# Mutating a helical minibinder against an archaeal recombinase

The target was an archaeal protein containing a resolvase/invertase-type recombinase catalytic domain.

Target sequence: MAKTGGDSVKAVIYARVSVRDEDVNNQINEIKAWAKERGYEIAGVFPDIDVTGASNPLERPKFKNLLSYCHDNNINTILVWDLARFGRSLPESIEALRKLLERGFKVIFTRYNLVADLNDVAGKVMIYTLLMVAELERDFMKMRVEAAKKSGKICHRPPTPIPIDEVKTLLKQGWTLKQIYSYLLGKGYLRYKVKGEERQLSYKQFVYRLNALGIRKKKVRPSG

The site was mostly helical, running from V121 to M143, with a neighboring patch that included L83, L90, F109, R111, Y112 and L114. The binder had 63 residues in three helices, so mutations and residue numbers up to 63 refer to the binder, and higher numbers to the target.

Starting binder: SLLDELFELLKEFAKSPKTPEAVQKFVNKVLKLFKKRYGGYDDKKIKAMFKKNQKFVQKIVSQ

Predicted starting complex, target first:
């Protein structure tokens, strides 16, 4: 169906799954249901399997096919479950989104019922905010790698946020690091997630992080 | 997750009137989220990035 008299907008679905993930059909079906409820005409479905999750989304064969199809059929609307389906990392996904929007695409994140479109003020604000996140994530990862090198350890995940100003204040008030650690835990700090499971920073990791950041109470050293 | 929380804020903003007050409220919420995620790294850099992007956001909304 090339046209509708009912204000139907043509769209394509992009979906990405791991190799053995049976959820691809569920993802596509949920996007189709979302689209039907809102009157979109699905002109094509482009499922992509990413065995490593390392590839640039815009260079994947299925994504290239999607872009060519949209060009040939004058379609500018891409439906996707969420931003995580674009790329392996948050900066990579945001960069892909930016490039799509700059090419004139409208990208809809159906999980959030949220439209990314540079023709809208909300869309412009969204991409600017996401680009800021991407820059911070890159800098955050660089600082983590550098801190791990100085400590002789390789860091495999982003450092858990520590309220540094509060730590400095408590150190000035004479608190021990153990007291500060327990206090921050009690306030809900020093927690992170690994594969959806909440974990907490250990005391050893907490001290290590402060030393790596140069934020610690120096002990008086004996000569030699 | 950071992405989930950010998208909920974006969803809220998308539905709100695009006034300077609404933009300021959104930016303040995003700043809180970033301090939660990135606090303890380089707060000066985070504040500078927000100031720069806040000015851009306000300009876009006022157009």
């Amino acid at each position: 169906m090339a046209k509708t008299g009912g204000d139907s907008v043509k769209a394509v679905i992009y979906a990405r799954v791991s190799v053995r993930d049976e959820d691809v059909n569920n993802q596509i079906n949920e996007i189709k249901a979302w689209a039907k409820e809102r009157g979109y005409e699905i002109a094509g479905v482009f499922p992509d399997i990413d065995v490593t999750g390392a590839s640039n989304p815009l260079e994947r064969p299925k994504f290239k096919n999607l872009l060519s199809y949209c060009h040939d059929n004058n379609i500018n609307t891409i439906l996707v479950w969420d931003l995580a389906r674009f790329g392996r990392s948050l900066p990579e996904s945001i960069e892909a989104l930016r490039k799509l929007l700059e090419r004139g695409f409208k990208v809809i994140f159906t999980r959030y019922n949220l439209v990314a479109d540079l023709n809208d003020v909300a869309g412009k604000v969204m991409i600017y905010t996401l680009l800021m996140v991407a820059e911070l994530e890159r800098d955050f990862m660089k600082m983590r790698v550098e801190a791990a090198k100085k400590s002789g350890k390789i860091c495999h995940r982003p450092p858990t946020p520590i309220p540094i100003d509060e730590v400095k204040t408590l150190l000035k008030q004479g608190w021990t690091l153990k007291q500060i650690y327990s206090y921050l835990l009690g306030k809900g700090y020093l927690r992170y997630k690994v594969k959806g499971e909440e974990r907490q920073l250990s005391y050893k990791q907490f001290v290590y992080r402060l030393n790596a950041l140069g934020i610690r109470k120096k002990k008086v050293r004996p000569s030699g | 997750s950071l992405l989930d929380e950010l998208f909920e804020l974006l969803k809220e903003f998308a539905k709100s009137p695009k006034t300077p007050e609404a933009v300021q409220k959104f930016v303040n919420k995003v700043l809180k989220l970033f301090k939660k995620r990135y606090g303890g790294y380089d707060d000066k850099k985070i504040k500078a990035m927000f100031k720069k992007n806040q000015k851009f956001v306000q300009k876009i909304v006022s157009q």

All structures and binding outcomes were computed by a prediction model, and none was measured in an assay. Each design was compared with the baseline, the best binder up to that point.

## 1. R37K+F56W

R37, in helix 2, formed a salt bridge with E137, and F56, in helix 3, lay against Y128. Predicted binding after R37K+F56W was reduced, and the starting binder remained the baseline. W56 reached K124 as well as Y128, but K37 made no stable contact. Losing the salt bridge may have outweighed the larger ring's extra reach.

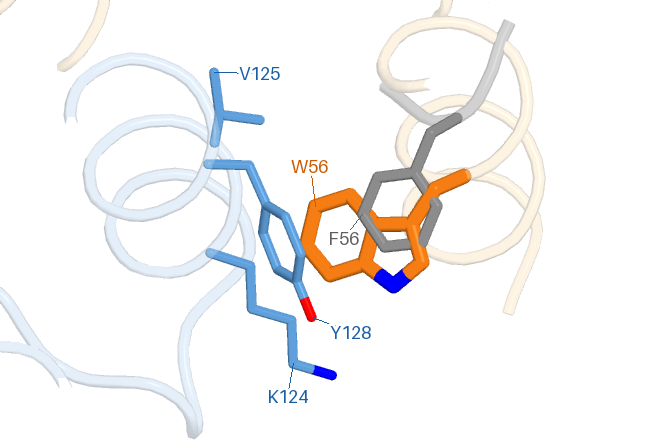
F56W beside target K124, V125 and Y128, with the old side chain gray, the new one orange and target residues blue. Dashes in these pictures mark polar contacts in a single prediction; the text counts only contacts that most of the models share.

## 2. R37P+K45Y

R37 paired with E137, and K45, in helix 3, with D139. The R37P+K45Y variant's predicted affinity decreased sharply, and it was discarded. The model could not place the binder reliably. Both positive charges were gone and proline tends to break helices, so either mutation could have contributed.

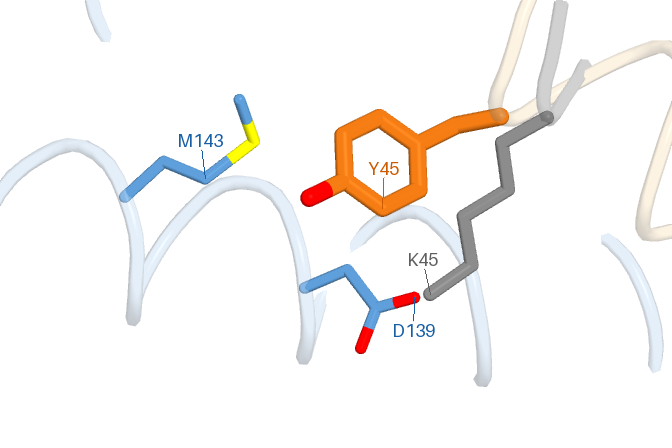
K45Y, overlaid on the earlier design's pose, near target D139 and M143.

## 3. L2M+D4S+N53L

In helix 1, L2 grazed L90, V133 and E137, while D4 formed a salt bridge with R111 and a hydrogen bond with Y112. N53, in helix 3, touched M132. With L2M+D4S+N53L, the binder was predicted to bind far better, and this became the baseline.

M2 remained peripheral, and S4 kept only the hydrogen bond. L53 covered both Y128 and M132, a greasy surface that plausibly suited leucine better than a polar amide, although no design isolated this mutation.

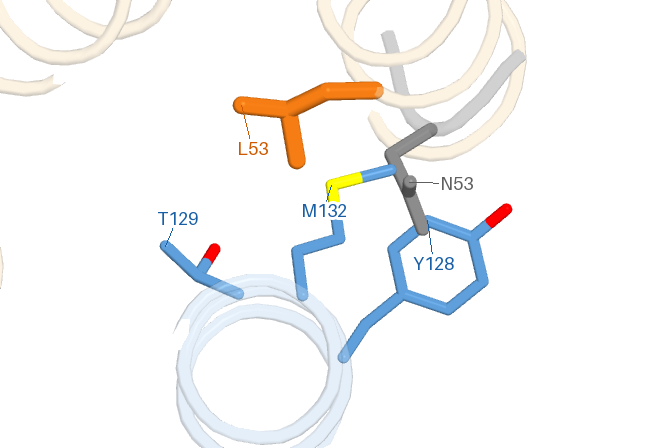
N53L beside target Y128, T129 and M132.

## 4. F7M+V30A

F7, in helix 1, contacted L83, Y112, L114 and L130, while V30, in helix 2, only brushed T129. Swapped into the baseline, F7M+V30A boosted predicted binding, and both mutations were carried forward.

M7 settled against F109, Y112 and L114, and A30 had no lasting contact. Elsewhere, E8 gained Y112, F34 gained T129 and R37 gained F140. A flexible methionine and a smaller alanine may together have let the helices seat more closely.

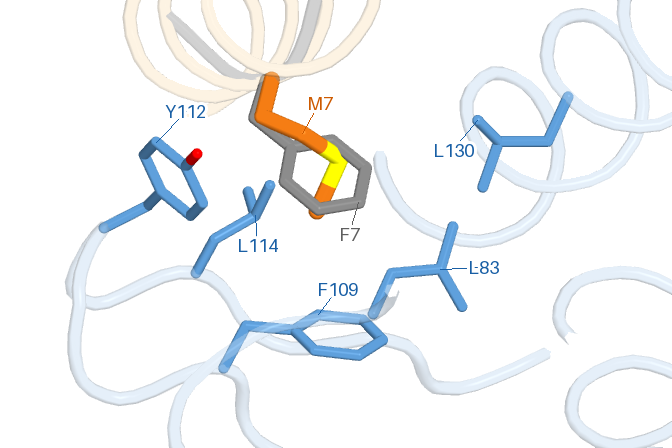
F7M among target L83, F109, Y112, L114 and L130.

## 5. F13S+R37A

F13, in helix 1, rested on V125, and R37 engaged E137 and F140. The modelled F13S+R37A interface was worse than the baseline's, and the pair was dropped. Neither short side chain held on to the target, so the likely cost was the combined loss of hydrophobic cover and a salt bridge.

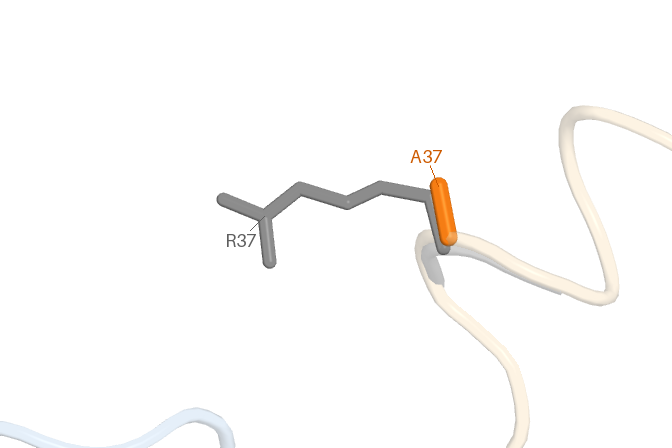
R37A, with no target residue close enough to be drawn.

## 6. L10Y+F50P+L53R

L10, in helix 1, contacted M126. In helix 3, F50 touched M132, and L53 spanned Y128 and M132. Predicted binding after L10Y+F50P+L53R was greatly reduced, leaving the baseline in place. No dependable binding arrangement emerged. A bulky ring, a proline within a helix and a charge on a hydrophobic surface were all possible causes.

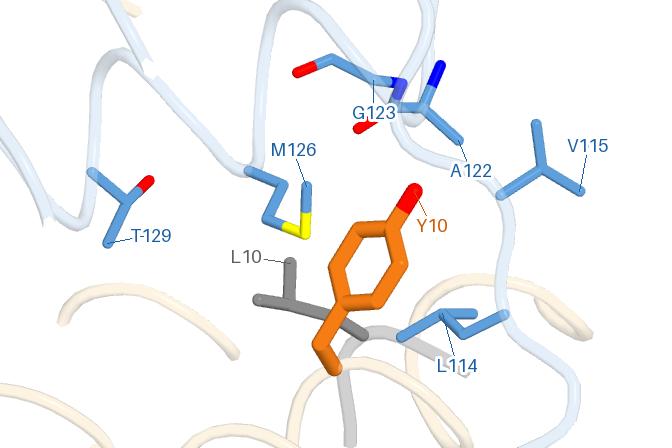
L10Y near target L114, A122, M126 and T129.

## 7. K11I+R37K

K11, in helix 1, lay against Y112, while R37 met E137 and F140. The K11I+R37K variant's predicted affinity decreased, and it was not kept. I11 added L114, but K37 only skimmed its partners. As in design 1, lysine kept the charge without keeping the salt bridge, suggesting that arginine's reach and broad guanidinium group mattered.

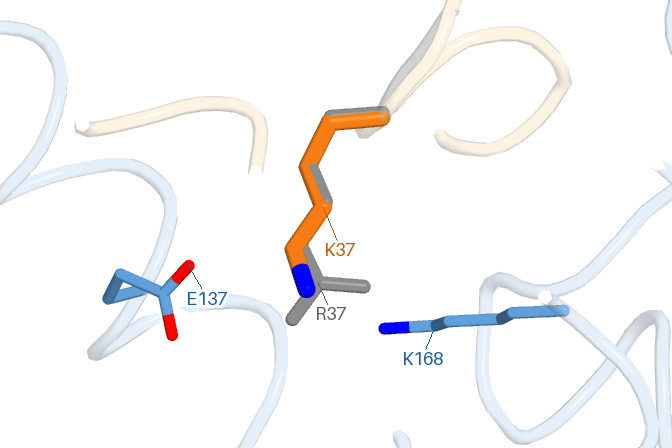
R37K with target E137 and K168.

## 8. E8D+M49F+I60Y

E8, in helix 1, touched Y112. In helix 3, M49 lay across M132, E135 and L136, and I60 met V121 and K124. With E8D+M49F+I60Y, the binder was expected to bind far worse, so the baseline stood.

The shorter D8 hardly reached Y112, and Y60 lost K124. F49 kept M132 but traded E135 and L136 for Y128 and T129, while F50 lost M132. The added rings may have fitted poorly along helix 3.

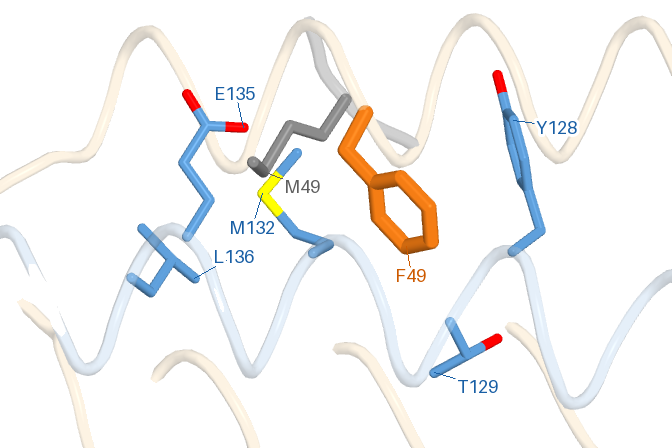
M49F among target Y128, T129, M132, E135 and L136.

## 9. S4E+F26A+Y38Q

S4 sat at the fringe of R111 and Y112. In helix 2, F26 covered V125, and Y38 lay against L136, E137 and F140, hydrogen bonding to E137. Introduced into the baseline, S4E+F26A+Y38Q severely impaired predicted binding and was rejected.

E4 restored a salt bridge to R111, and Q38 kept the hydrogen bond, but the packing supplied by both aromatic rings disappeared. The polar contacts apparently could not make up for it.

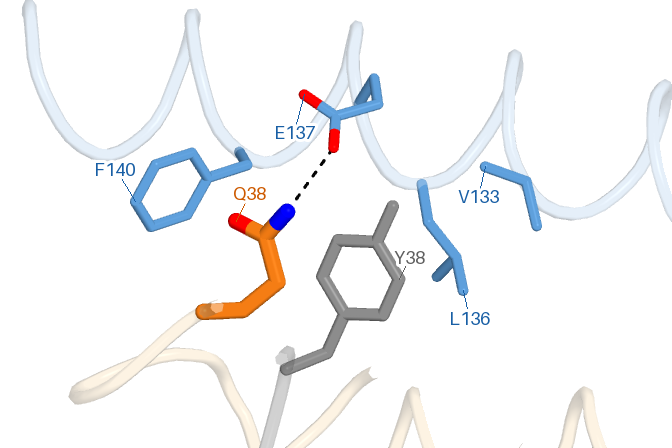
Y38Q beside target V133, L136, E137 and F140.

## 10. S4P+Y38F+F50K

S4 lightly touched R111 and Y112, Y38 combined ring packing with its hydrogen bond to E137, and F50 contacted M132. The modelled S4P+Y38F+F50K interface was about equal to that of the baseline, which was retained.

F38 kept its packing on L136, E137 and F140 without the hydrogen bond, suggesting that the ring mattered more than the hydroxyl. K50 left the interface at no evident net cost. P4 stayed marginal, and was perhaps tolerated because a helix's first turn accommodates proline.

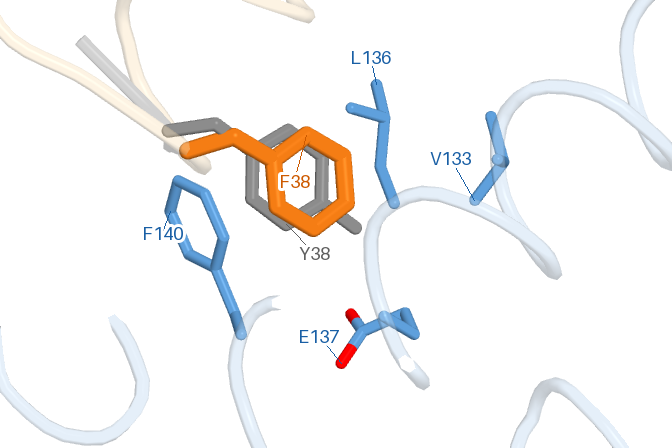
Y38F beside target V133, L136, E137 and F140.

## 11. K45R+L53I

K45 formed salt bridges with E135 and D139, and L53 covered Y128 and M132. Predicted binding after K45R+L53I was reduced, and neither mutation was adopted. R45 kept the bridges and added L136, while I53 added T129. However, F34 and F50 both lost M132, and F34 also lost T129, so the new shapes may have disturbed neighboring packing.

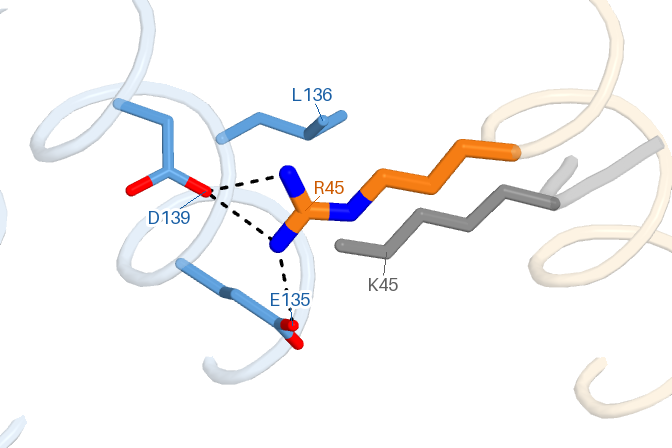
K45R near target E135, L136 and D139.

## 12. F13I+M49L

F13 contacted V125, and M49 spanned M132, E135 and L136. The F13I+M49L variant's computed affinity decreased, and it was set aside. I13 scarcely reached V125, and L49 lost E135. Both replacements were hydrophobic, so shorter reach and branched shape were likelier explanations than polarity.

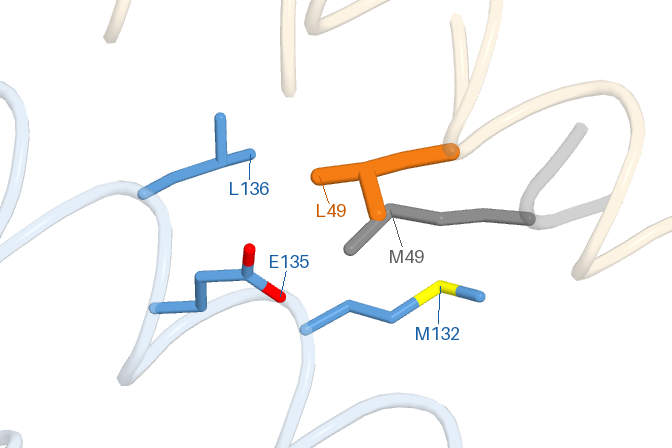
M49L beside target M132, E135 and L136.

## 13. F13M+F34L+K45Y

F13 touched V125, and K45 paired with E135 and D139. F34, in helix 2, lay across T129, M132, V133 and L136. With F13M+F34L+K45Y, the binder was predicted to bind worse, and the baseline was unchanged.

M13 kept V125 and added A122, but L34 retained only V133. Y45 touched L136 and offered D139 a hydrogen bond in place of the salt bridges. Reduced central packing and the lost charge probably both contributed.

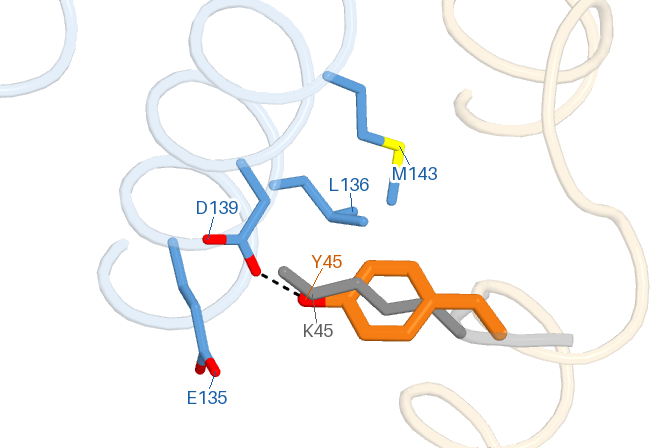
K45Y near target E135, L136, D139 and M143.

## 14. Y38M+F56I

Y38 engaged L136, E137 and F140, and F56 lay on K124 and Y128. Placed in the baseline, Y38M+F56I impaired predicted binding and was not carried forward. M38 lost E137, I56 lost K124, and F34 slipped off T129 and M132. The aliphatic side chains seemed to cover these surfaces less completely than the rings had.

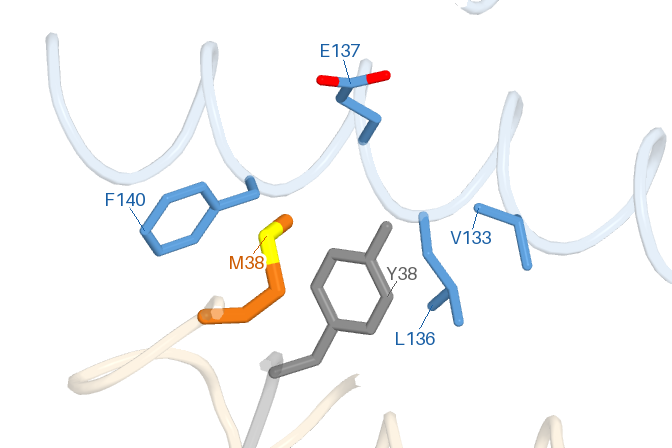
Y38M beside target V133, L136, E137 and F140.

## 15. L10A+F50Y+V61D

L10 contacted M126, F50 contacted M132, and V61, in helix 3, grazed V121. The modelled L10A+F50Y+V61D interface was far worse than the baseline's, and the design was discarded.

The binder shifted on the target. A10 still touched M126, but Y50 and D61 made no stable contacts. Since design 10 had tolerated losing the contact at position 50, the smaller residue at 10 or the new charge near V121 was more suspect.

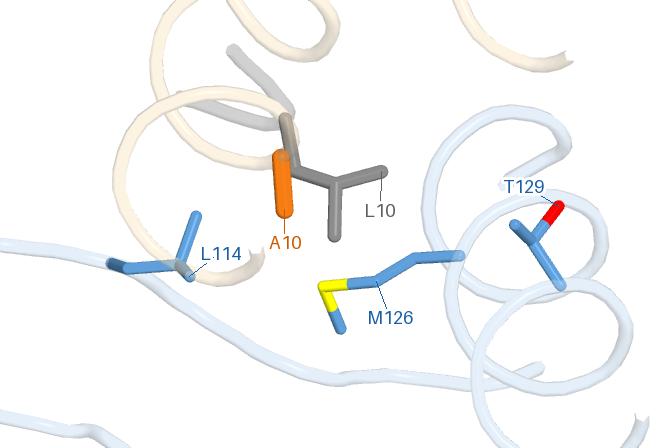
L10A near target L114, M126 and T129.

## 16. F13H+F26L+I60Y

F13 and F26 both rested on V125, with I60 nearby on V121 and K124. Predicted binding after F13H+F26L+I60Y was greatly reduced, and the baseline was kept. H13 lost contact, L26 and Y60 barely reached the target, and R37 lost its salt bridge to E137. Uncovering the region around V121 and V125 may have loosened the interface more widely.

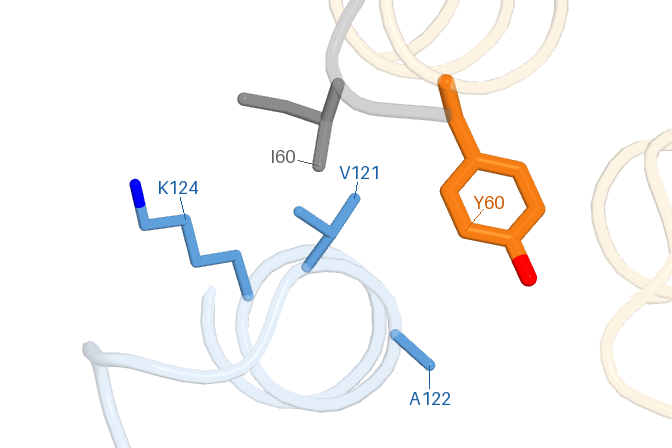
I60Y near target V121, A122 and K124.

## 17. L3V+F34Y

L3, in helix 1, touched L90, and F34 covered T129, M132, V133 and L136. The L3V+F34Y variant's predicted affinity decreased, and it was not adopted. V3 kept L90, while Y34 hydrogen bonded to the T129 backbone and retained the other packing partners. The contacts did not clearly explain the decline, though burying a hydroxyl may have carried a cost.

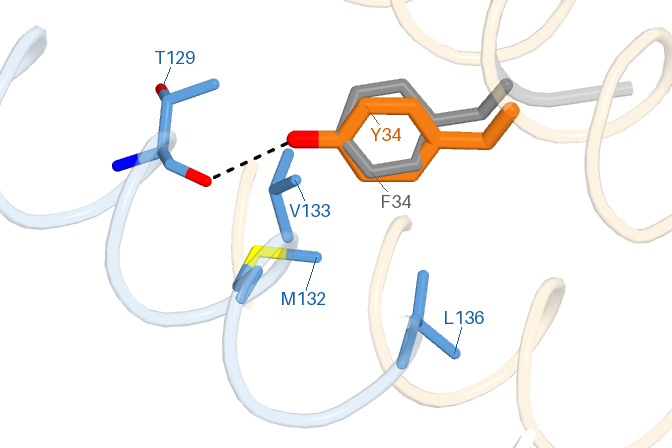
F34Y among target T129, M132, V133 and L136.

## What the predictions favored

The best binder overall was design 4, carrying L2M+D4S+F7M+V30A+N53L. It had a confidently modelled interface and was predicted to bind far better than the starting binder.

Final binder: SMLSELMELLKEFAKSPKTPEAVQKFVNKALKLFKKRYGGYDDKKIKAMFKKLQKFVQKIVSQ

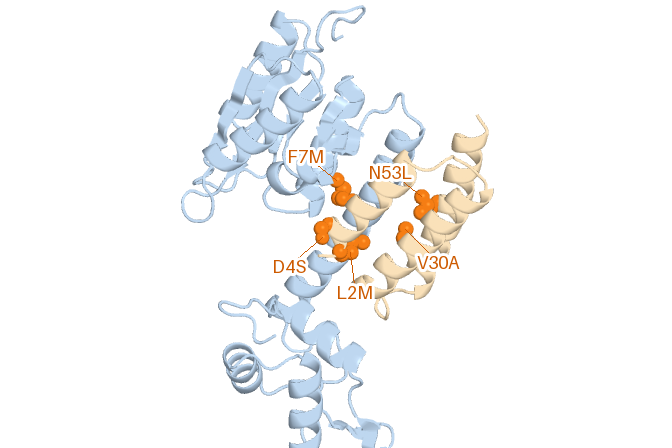
The final complex, with the target pale blue, the binder pale orange and side chains that differ from the start as orange spheres.

Because mutations were always combined, preferences at single positions remained inferences. The predictions favored broad hydrophobic cover of the target's helical face: F13 and F26 on V125, L10 on M126, F34 across T129 to L136, and a tyrosine or phenylalanine at 38 against L136 and F140. Helix 3 extended that cover with an unbranched methionine at 49, leucine at 53 on Y128 and M132, phenylalanine at 56 and isoleucine at 60. A flexible M7 suited the F109, Y112 and L114 patch.

The target's acidic residues favored positive partners, with arginine at 37 for E137 and lysine at 45 for E135 and D139. Position 4 did not need a salt bridge, and position 50 tolerated lysine.

The predictions argued against shrinking the aromatic side chains, replacing R37, adding rings at 10, 49 or 60, and placing prolines at 37 or 50. They also disfavored trading hydrophobic packing for polar contacts, even when the new side chain made a hydrogen bond or salt bridge.